Scientist: The target is a bacterial threonyl-tRNA synthetase editing domain-containing protein.

Target sequence: MRLLIWHVEKFVCKITERGRSPIVEEFDDPVTAVENALLLLVSVEKADEADPAGVVRKAVDEIAAHAAQLKVDTVVVHPFAHLFGELSRPRTAVKVLDAVAEGLRAHGLTAIRTPFGWFNELEIKAKGHPLSRLARIITSDQA

Starting minibinder sequence: SNYENWSEEELLEEIERLAREVEENREELARRTGFSEAELFAIGVFAEKFAREASVDELRRILRALERVAQ

The predicted pose of the binder on its target:
Amino acid sequence: MRLLIWHVEKFVCKITERGRSPIVEEFDDPVTAVENALLLLVSVEKADEADPAGVVRKAVDEIAAHAAQLKVDTVVVHPFAHLFGELSRPRTAVKVLDAVAEGLRAHGLTAIRTPFGWFNELEIKAKGHPLSRLARIITSDQA
Amino acid sequence: SNYENWSEEELLEEIERLAREVEENREELARRTGFSEAELFAIGVFAEKFAREASVDELRRILRALERVAQ
Repeated sequence: MRLLIWHVEKFVCKITERGRSPIVEEFDDPVTAVENALLLLVSVEKADEADPAGVVRKAVDEIAAHAAQLKVDTVVVHPFAHLFGELSRPRTAVKVLDAVAEGLRAHGLTAIRTPFGWFNELEIKAKGHPLSRLARIITSDQA
Repeated sequence: SNYENWSEEELLEEIERLAREVEENREELARRTGFSEAELFAIGVFAEKFAREASVDELRRILRALERVAQ
């Protein structure tokens, strides 16, 4: 799993067009908007298919620790395929993204997962402190 | 471009240059590539941060991907 972990002052996602994935998720509201949140830009990798639960557990533990350090209560789990990795199957990606969001909710966070398979307009105002923009590659012990 | 004969130092310098070019020219590149400006910014930031810990083969992959985005 490859991810960016950004402490944002503002994040707005507006769904625009269907993507090219064989999986395109339904949604009720085309707009997701948050303030003072932890934005996760997430690529689920082919290697994650070997142990999705192990990758999710490691990711959730690290993200929850970072959210606690920054005293941030809201997390956005956003699918983002452009982190130079070999991508998993879309079905695995959706399951892993959902599992990350659920794991973060179990830590008492408000986790918002944006819909998979869409093009969107993005507005991101990242904060400028030393811990505001992290990058991670997470692998399971079995990958 | 053929990066197979490049040193690690040359690969890192070119990645930093192209990543900066992608970040600074987001508006122009968004019109050509179909990426949003925010997505291009994320791509550039990840490339720069990850390149410092990447293998030589990974550096070549990052560089080829950035080159495609910057064209």

Colleague: Every structure and binding outcome here is predicted by a model, not measured.

Scientist: How should the binder variant with Ala38Ser and Lys49Tyr rank against the starting design?

Colleague: Below it in predicted binding, so the start remains the running best. Both changes add hydroxyl groups to helix 2, but neither design has a reliable placement on the target, so contacts cannot explain the result.

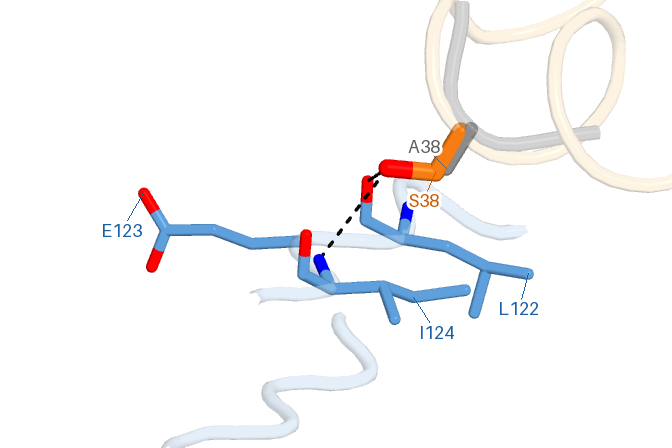
Ala38Ser near target Leu122, Glu123 and Ile124, with the old side chain gray, the new one orange and target residues blue. Dashes in these pictures mark polar contacts in a single prediction; a bond that most other predictions lack is treated as absent in the text.

Scientist: True or false: Phe35Asn with Ala38Met changes binding very little.

Colleague: False; predicted binding deteriorates. A binder loop loses an aromatic ring and helix 2 gains a longer hydrophobic side chain, still without a settled binding position.

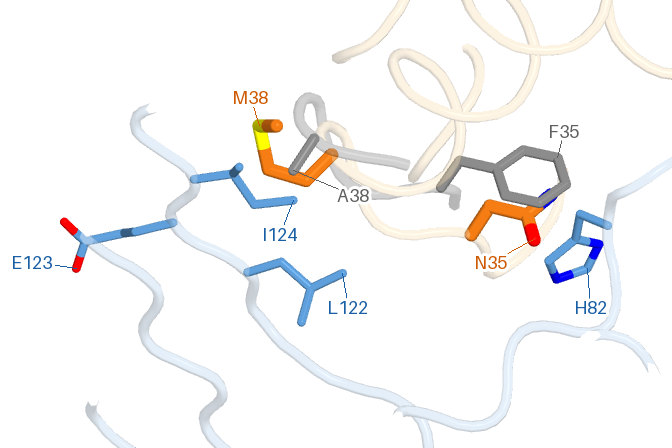
Phe35Asn and Ala38Met with target His82, Leu122, Glu123 and Ile124.

Scientist: Is Glu39Lys with Ala42Ile an upgrade?

Colleague: No, a predicted downgrade. The pair reverses a charge and adds bulk on helix 2, and the docking remains too uncertain to interpret.

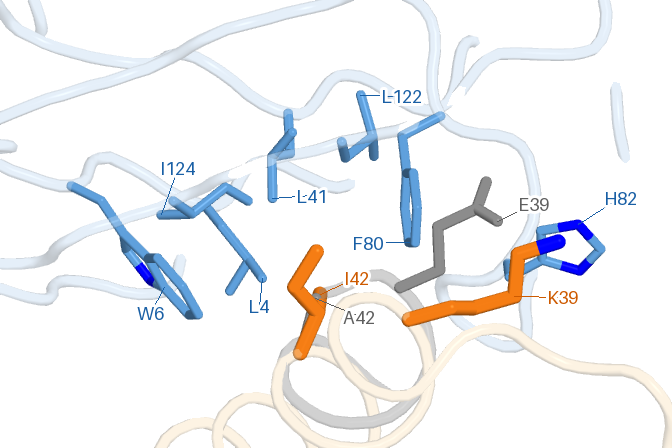
Glu39Lys and Ala42Ile with target Leu4, Trp6, Phe80 and Leu122.

Scientist: What is the net effect of Glu39Asn with Phe50Gln?

Colleague: A net loss in predicted binding. Neutral amides replace an acid and an aromatic ring on helix 2, again with no dependable contacts to compare. The starting design stands.

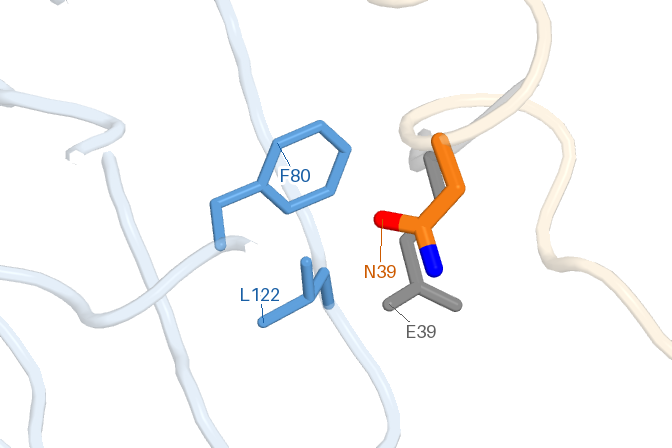
Glu39Asn with target Phe80 and Leu122.

Scientist: Evaluate the effect of Phe50Met with Glu53Gln on affinity.

Colleague: Predicted affinity increases, making this the running best. The binder now takes a defined position. Its Met50, on helix 2, lies against Ala135, Arg136 and Ile137 in a target strand, while Gln53 in the following loop grazes target Ala135. Flexible methionine may fit that strand better than a rigid ring, but removing the acid could also matter.

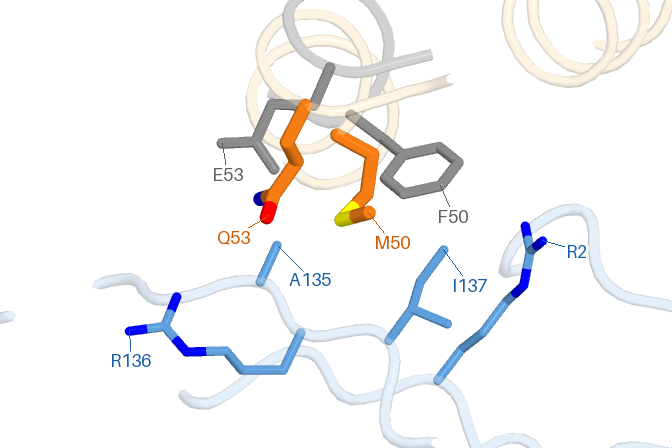
Phe50Met and Glu53Gln with target Arg2, Ala135, Arg136 and Ile137.

Scientist: Does the binder bind better with Phe35Leu and Arg61Trp?

Colleague: No, it is predicted to bind worse. Leucine keeps the loop's contact with target His82. On helix 3, Arg61 sits near the like-charged target Arg2 but hydrogen-bonds to the backbone of target Phe84. Tryptophan gives up that bond to rest against Arg2, and binder Glu58 loses its salt bridge to the same arginine. Those polar losses may outweigh any relief from repulsion.

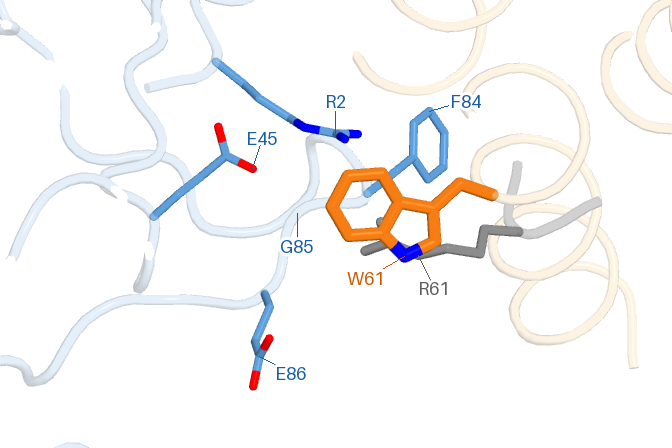
Arg61Trp with target Arg2, Glu45, Phe84, Gly85 and Glu86.

Scientist: How should the Phe46Trp variant rank against the running best?

Colleague: Above it in predicted binding, and the change is carried forward. From helix 2, Phe46 touches target Arg2, Leu3, Leu4, Leu83, Phe84 and Ala135. Tryptophan lets go of Leu4 but reaches target Arg136 and Ile137. Its larger ring probably spans this mostly hydrophobic patch better, even though some neighboring contacts disappear, including binder Ile43 against target Phe80.

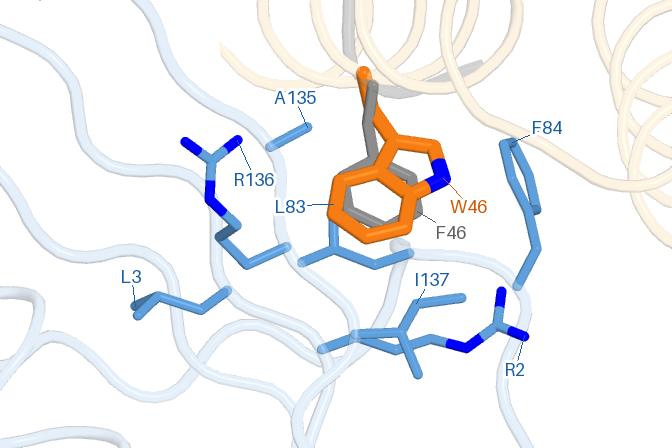
Phe46Trp with target Arg2, Leu3, Leu83, Phe84, Ala135, Arg136 and Ile137.

Scientist: True or false: Trp46Asp with Arg61Asp makes little difference to binding.

Colleague: False; predicted binding deteriorates sharply, and the binder no longer docks reliably. Gone are the broad packing of Trp46 and the bond from Arg61 to the target's Phe84 backbone. A small acid is probably a poor match for that hydrophobic patch, though the changes are not separated here.

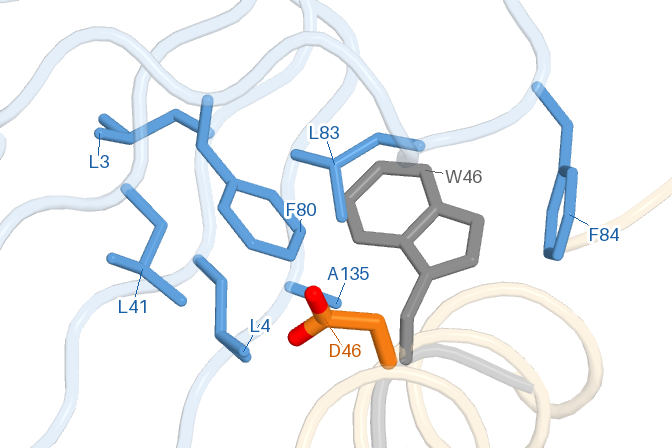
Trp46Asp, laid onto the earlier design's pose, with target Leu3, Leu4, Leu83, Phe84 and Ala135.

Scientist: Is Glu58Phe an upgrade?

Colleague: No, a large predicted downgrade. Glu58 on helix 3 forms a salt bridge with target Arg2, which phenylalanine cannot do, and the binder's placement becomes uncertain. This suggests that Arg2 needs an acidic partner, particularly with the binder's positive Arg61 nearby.

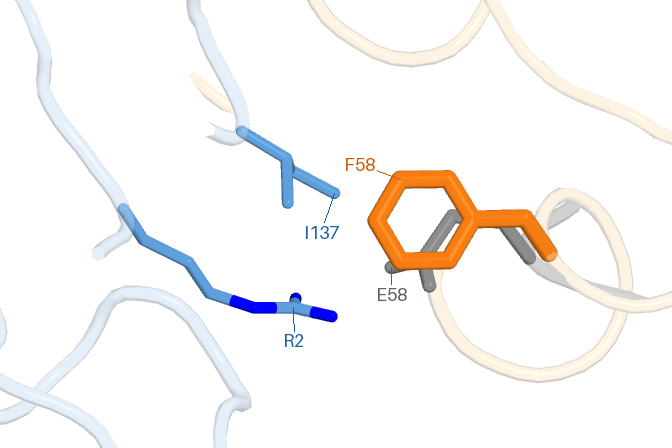
Glu58Phe, laid onto the earlier design's pose, with target Arg2 and Ile137.

Scientist: What is the net effect of Arg32Gln with Lys49Gln?

Colleague: A net gain in predicted binding, so both stay. Position 32 on helix 1 has no lasting target contact either way. On helix 2, Lys49 lies against target Arg133, and glutamine keeps that contact while adding target Ala135. Binder Trp46 gains a hydrogen bond to the target's Leu3 backbone and contact with Leu4. Binder Ile43 regains target Phe80, although binder Ala42 leaves target Trp6. Removing positive charge beside Arg133 plausibly helps, but the credit belongs to the pair.

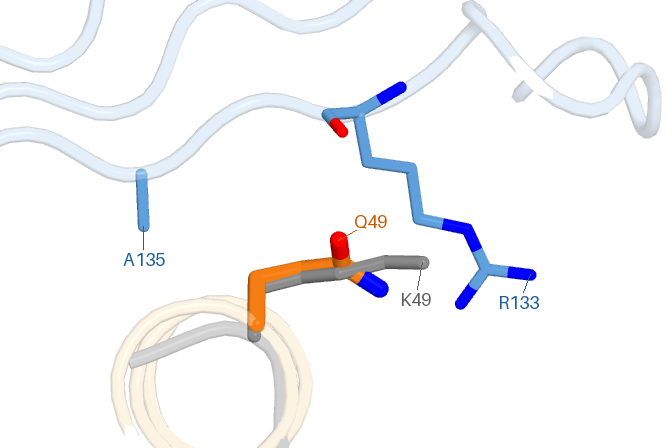
Lys49Gln with target Arg133 and Ala135.

Scientist: Evaluate the effect of Val45Tyr with Gln49Glu on affinity.

Colleague: Computed affinity decreases. On helix 2, tyrosine keeps valine's contacts with target Leu4, Trp6 and Arg133 and adds a hydrogen bond to the Arg133 backbone, while Glu49 retains only target Ala135. Despite new packing elsewhere, binder Trp46 and Gln53 lose their bonds to the target backbone, and binder Met50 leaves target Arg136. The pair may nudge the helix out of a better fit.

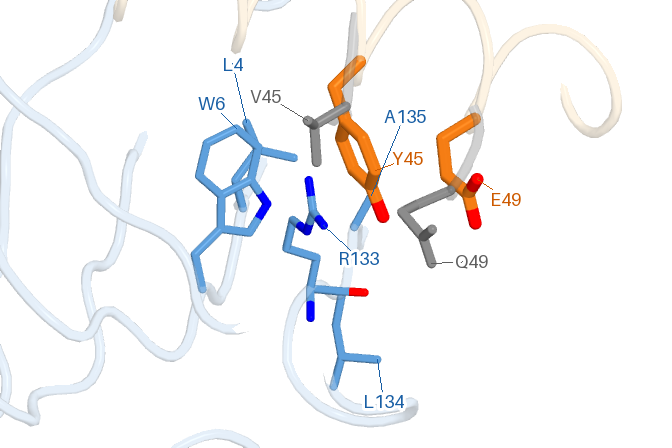
Val45Tyr and Gln49Glu with target Leu4, Trp6, Arg133, Leu134 and Ala135.

Scientist: Does the binder bind better with Trp46Glu and Gln49Ile?

Colleague: No, far worse in the prediction, with no trustworthy docking. Glutamate cannot reproduce tryptophan's ring packing or its bond to target Leu3, and isoleucine removes the polar amide beside target Arg133. Charge in the hydrophobic patch is again a likely cause, though not an isolated one.

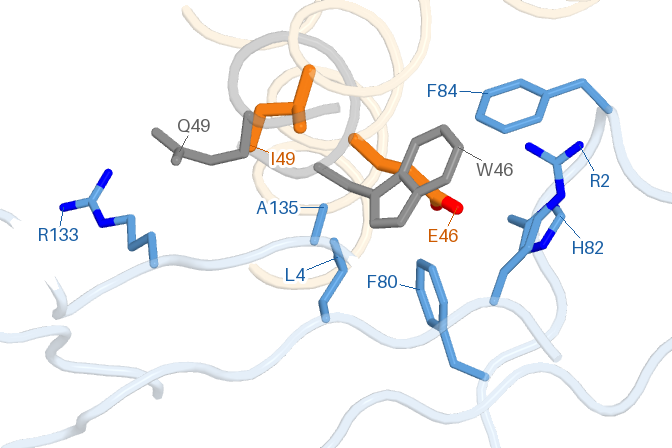
Trp46Glu and Gln49Ile with target Arg2, Leu4, Phe84, Arg133 and Ala135.

Scientist: Where should the variant with Glu58His and Arg61Glu rank?

Colleague: Above the running best in predicted binding, so it takes over. Beforehand, binder Glu58 pairs with target Arg2 and touches target Ile137, while Arg61 by now has no steady partner. Afterward, His58 keeps the Ile137 contact and Glu61 supplies the salt bridge. The acid can apparently move along helix 3, provided Arg2 still has a partner.

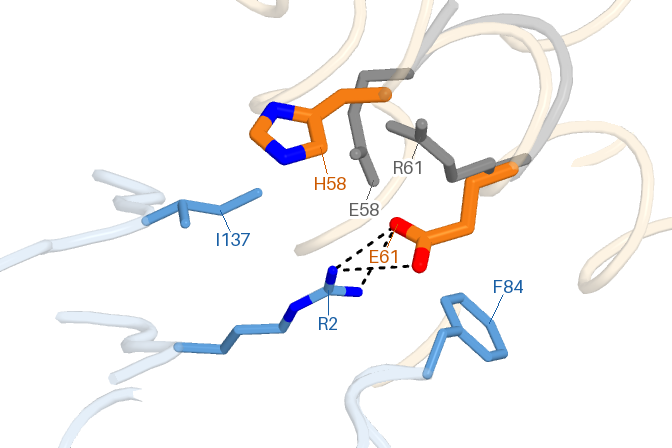
Glu58His and Arg61Glu with target Arg2, Phe84 and Ile137.

Scientist: True or false: Glu48Asp with Val56Ile changes binding very little.

Colleague: False; modelled binding deteriorates greatly. Neither position, on helices 2 and 3 respectively, steadily touches the target before or after, and the binder even gains packing elsewhere, so contacts do not explain this. Aspartate favors helices less than glutamate does, which might unsettle the binder itself.

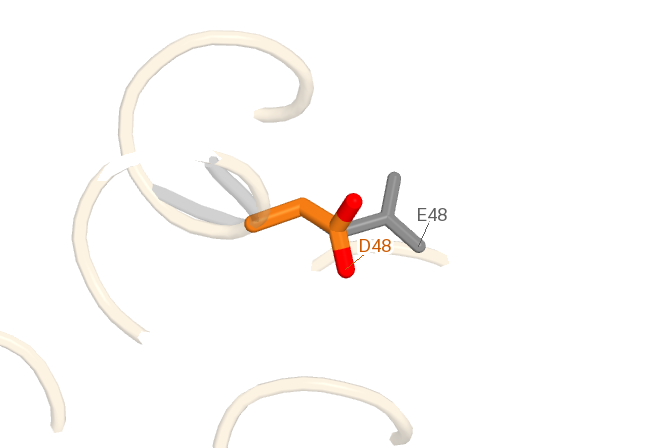
Glu48Asp, with no target residue close enough to be drawn.

Scientist: Is Phe35His with Trp46Arg an upgrade?

Colleague: No, a severe predicted downgrade that leaves the binding position unresolved. The loop's phenyl ring against target His82 becomes more polar, and a positive charge replaces the tryptophan beside target Arg2. Every variant so far with a charge at binder position 46 fares badly, which suggests a need for a hydrophobic ring, although each carries a second change.

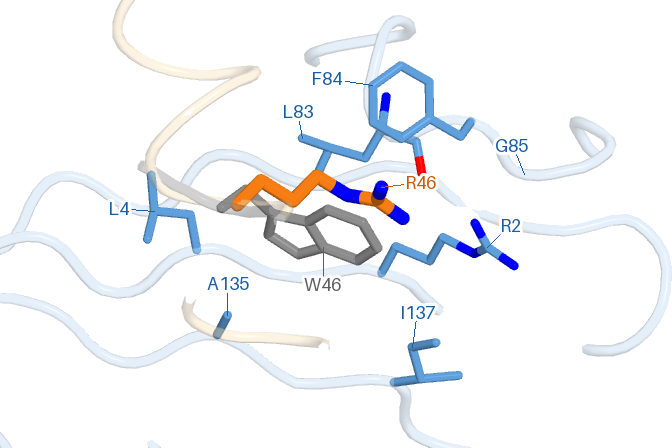
Trp46Arg, laid onto the earlier design's pose, with target Arg2, Leu4, Leu83, Phe84, Ala135 and Ile137.

Scientist: What is the net effect of Ala65Leu with Leu66Phe?

Colleague: A large net loss in predicted binding. On helix 3, position 65 touches target Phe84 with either side chain, while position 66 loses its glancing contact there. Binder Arg68 now meets Phe84, but binder Trp46 no longer does. The added bulk may crowd that target loop away from the tryptophan.

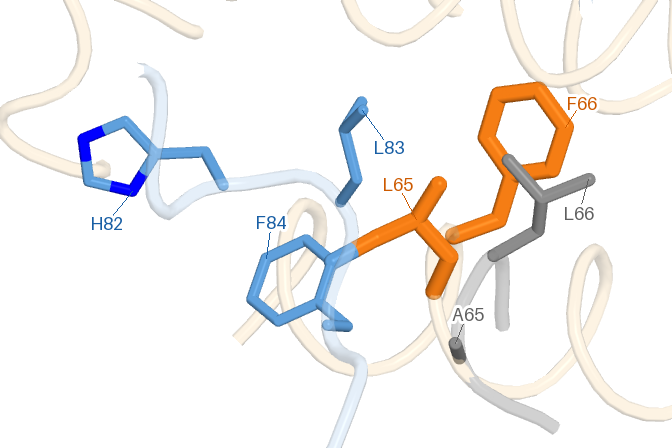
Ala65Leu and Leu66Phe with target His82, Leu83 and Phe84.

Scientist: Evaluate the effect of Asp57Glu on affinity.

Colleague: There is no discernible effect on predicted affinity, and the running best is unchanged. This helix 3 side chain grows longer but keeps its charge, and neither version holds a contact with the target.

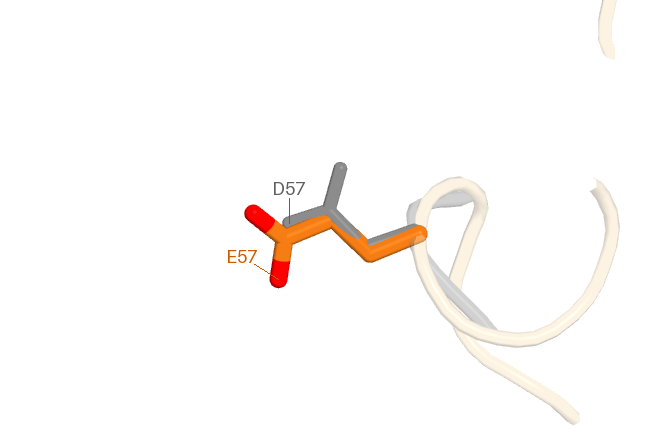
Asp57Glu, with no target residue near enough to show.

Scientist: Does the binder bind better with Leu12Lys and Asp57Glu together?

Colleague: Yes, it is predicted to, and both are kept. Since Asp57Glu alone makes little difference, Leu12Lys on helix 1 appears responsible, by itself or in combination. Neither position engages the target before or after. Binder Val69 gains contact with target Phe84, so the benefit may be indirect, but the mechanism is unclear.

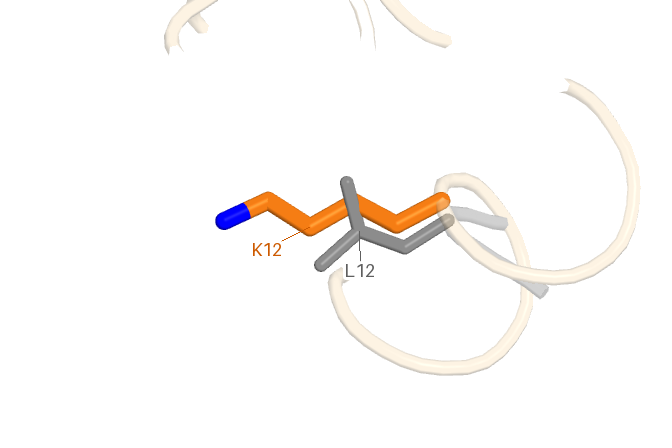
Leu12Lys, with no target residue near enough to show.

Scientist: Which design is best overall?

Colleague: That last variant, which has a confidently modelled interface and far better predicted binding than the start.

Final sequence: SNYENWSEEELKEEIERLAREVEENREELARQTGFSEAELFAIGVWAEQMARQASVEHLREILRALERVAQ

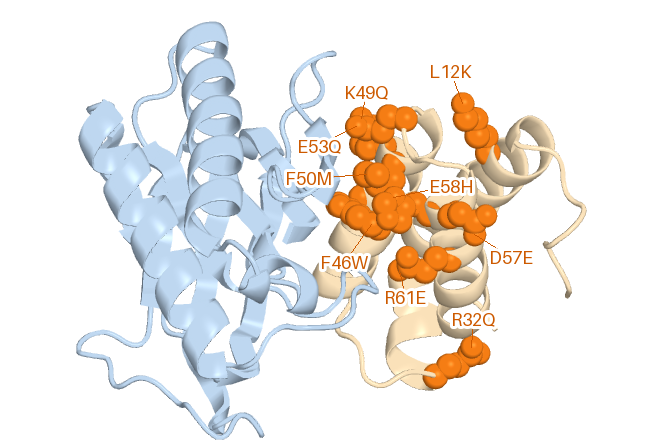
The whole final complex, with the target pale blue, the binder pale orange and side chains that differ from the start as orange spheres.

Scientist: What does this target want from a binder?

Colleague: The predictions favor a large aromatic side chain at binder position 46. Tryptophan there spans target Arg2, Leu4, Leu83, Phe84, Ala135 and Ile137 and bonds to the Leu3 backbone. Around it, the hydrophobic face of helix 2 sets Phe41, Ala42 and Val45 against target Trp6, and Ile43 against target Phe80, His82 and Phe84.

Along the target strand from Arg133 to Ile137, they favor flexible, uncharged binder residues: Gln49 and Met50 for packing, and Gln53 for hydrogen bonds, though each arrives as part of a pair. Target Arg2 appears to want an acid on helix 3, best supplied here by Glu61 alongside His58. Compact Ala65 and Val69 on that helix rest against target Phe84.

The predictions disfavor leaving target Arg2 unpaired, and they go against variants that put charge at binder position 46 or extra bulk at 45, 65 and 66. Even conservative changes without target contacts deserve caution, as Glu48Asp with Val56Ile shows.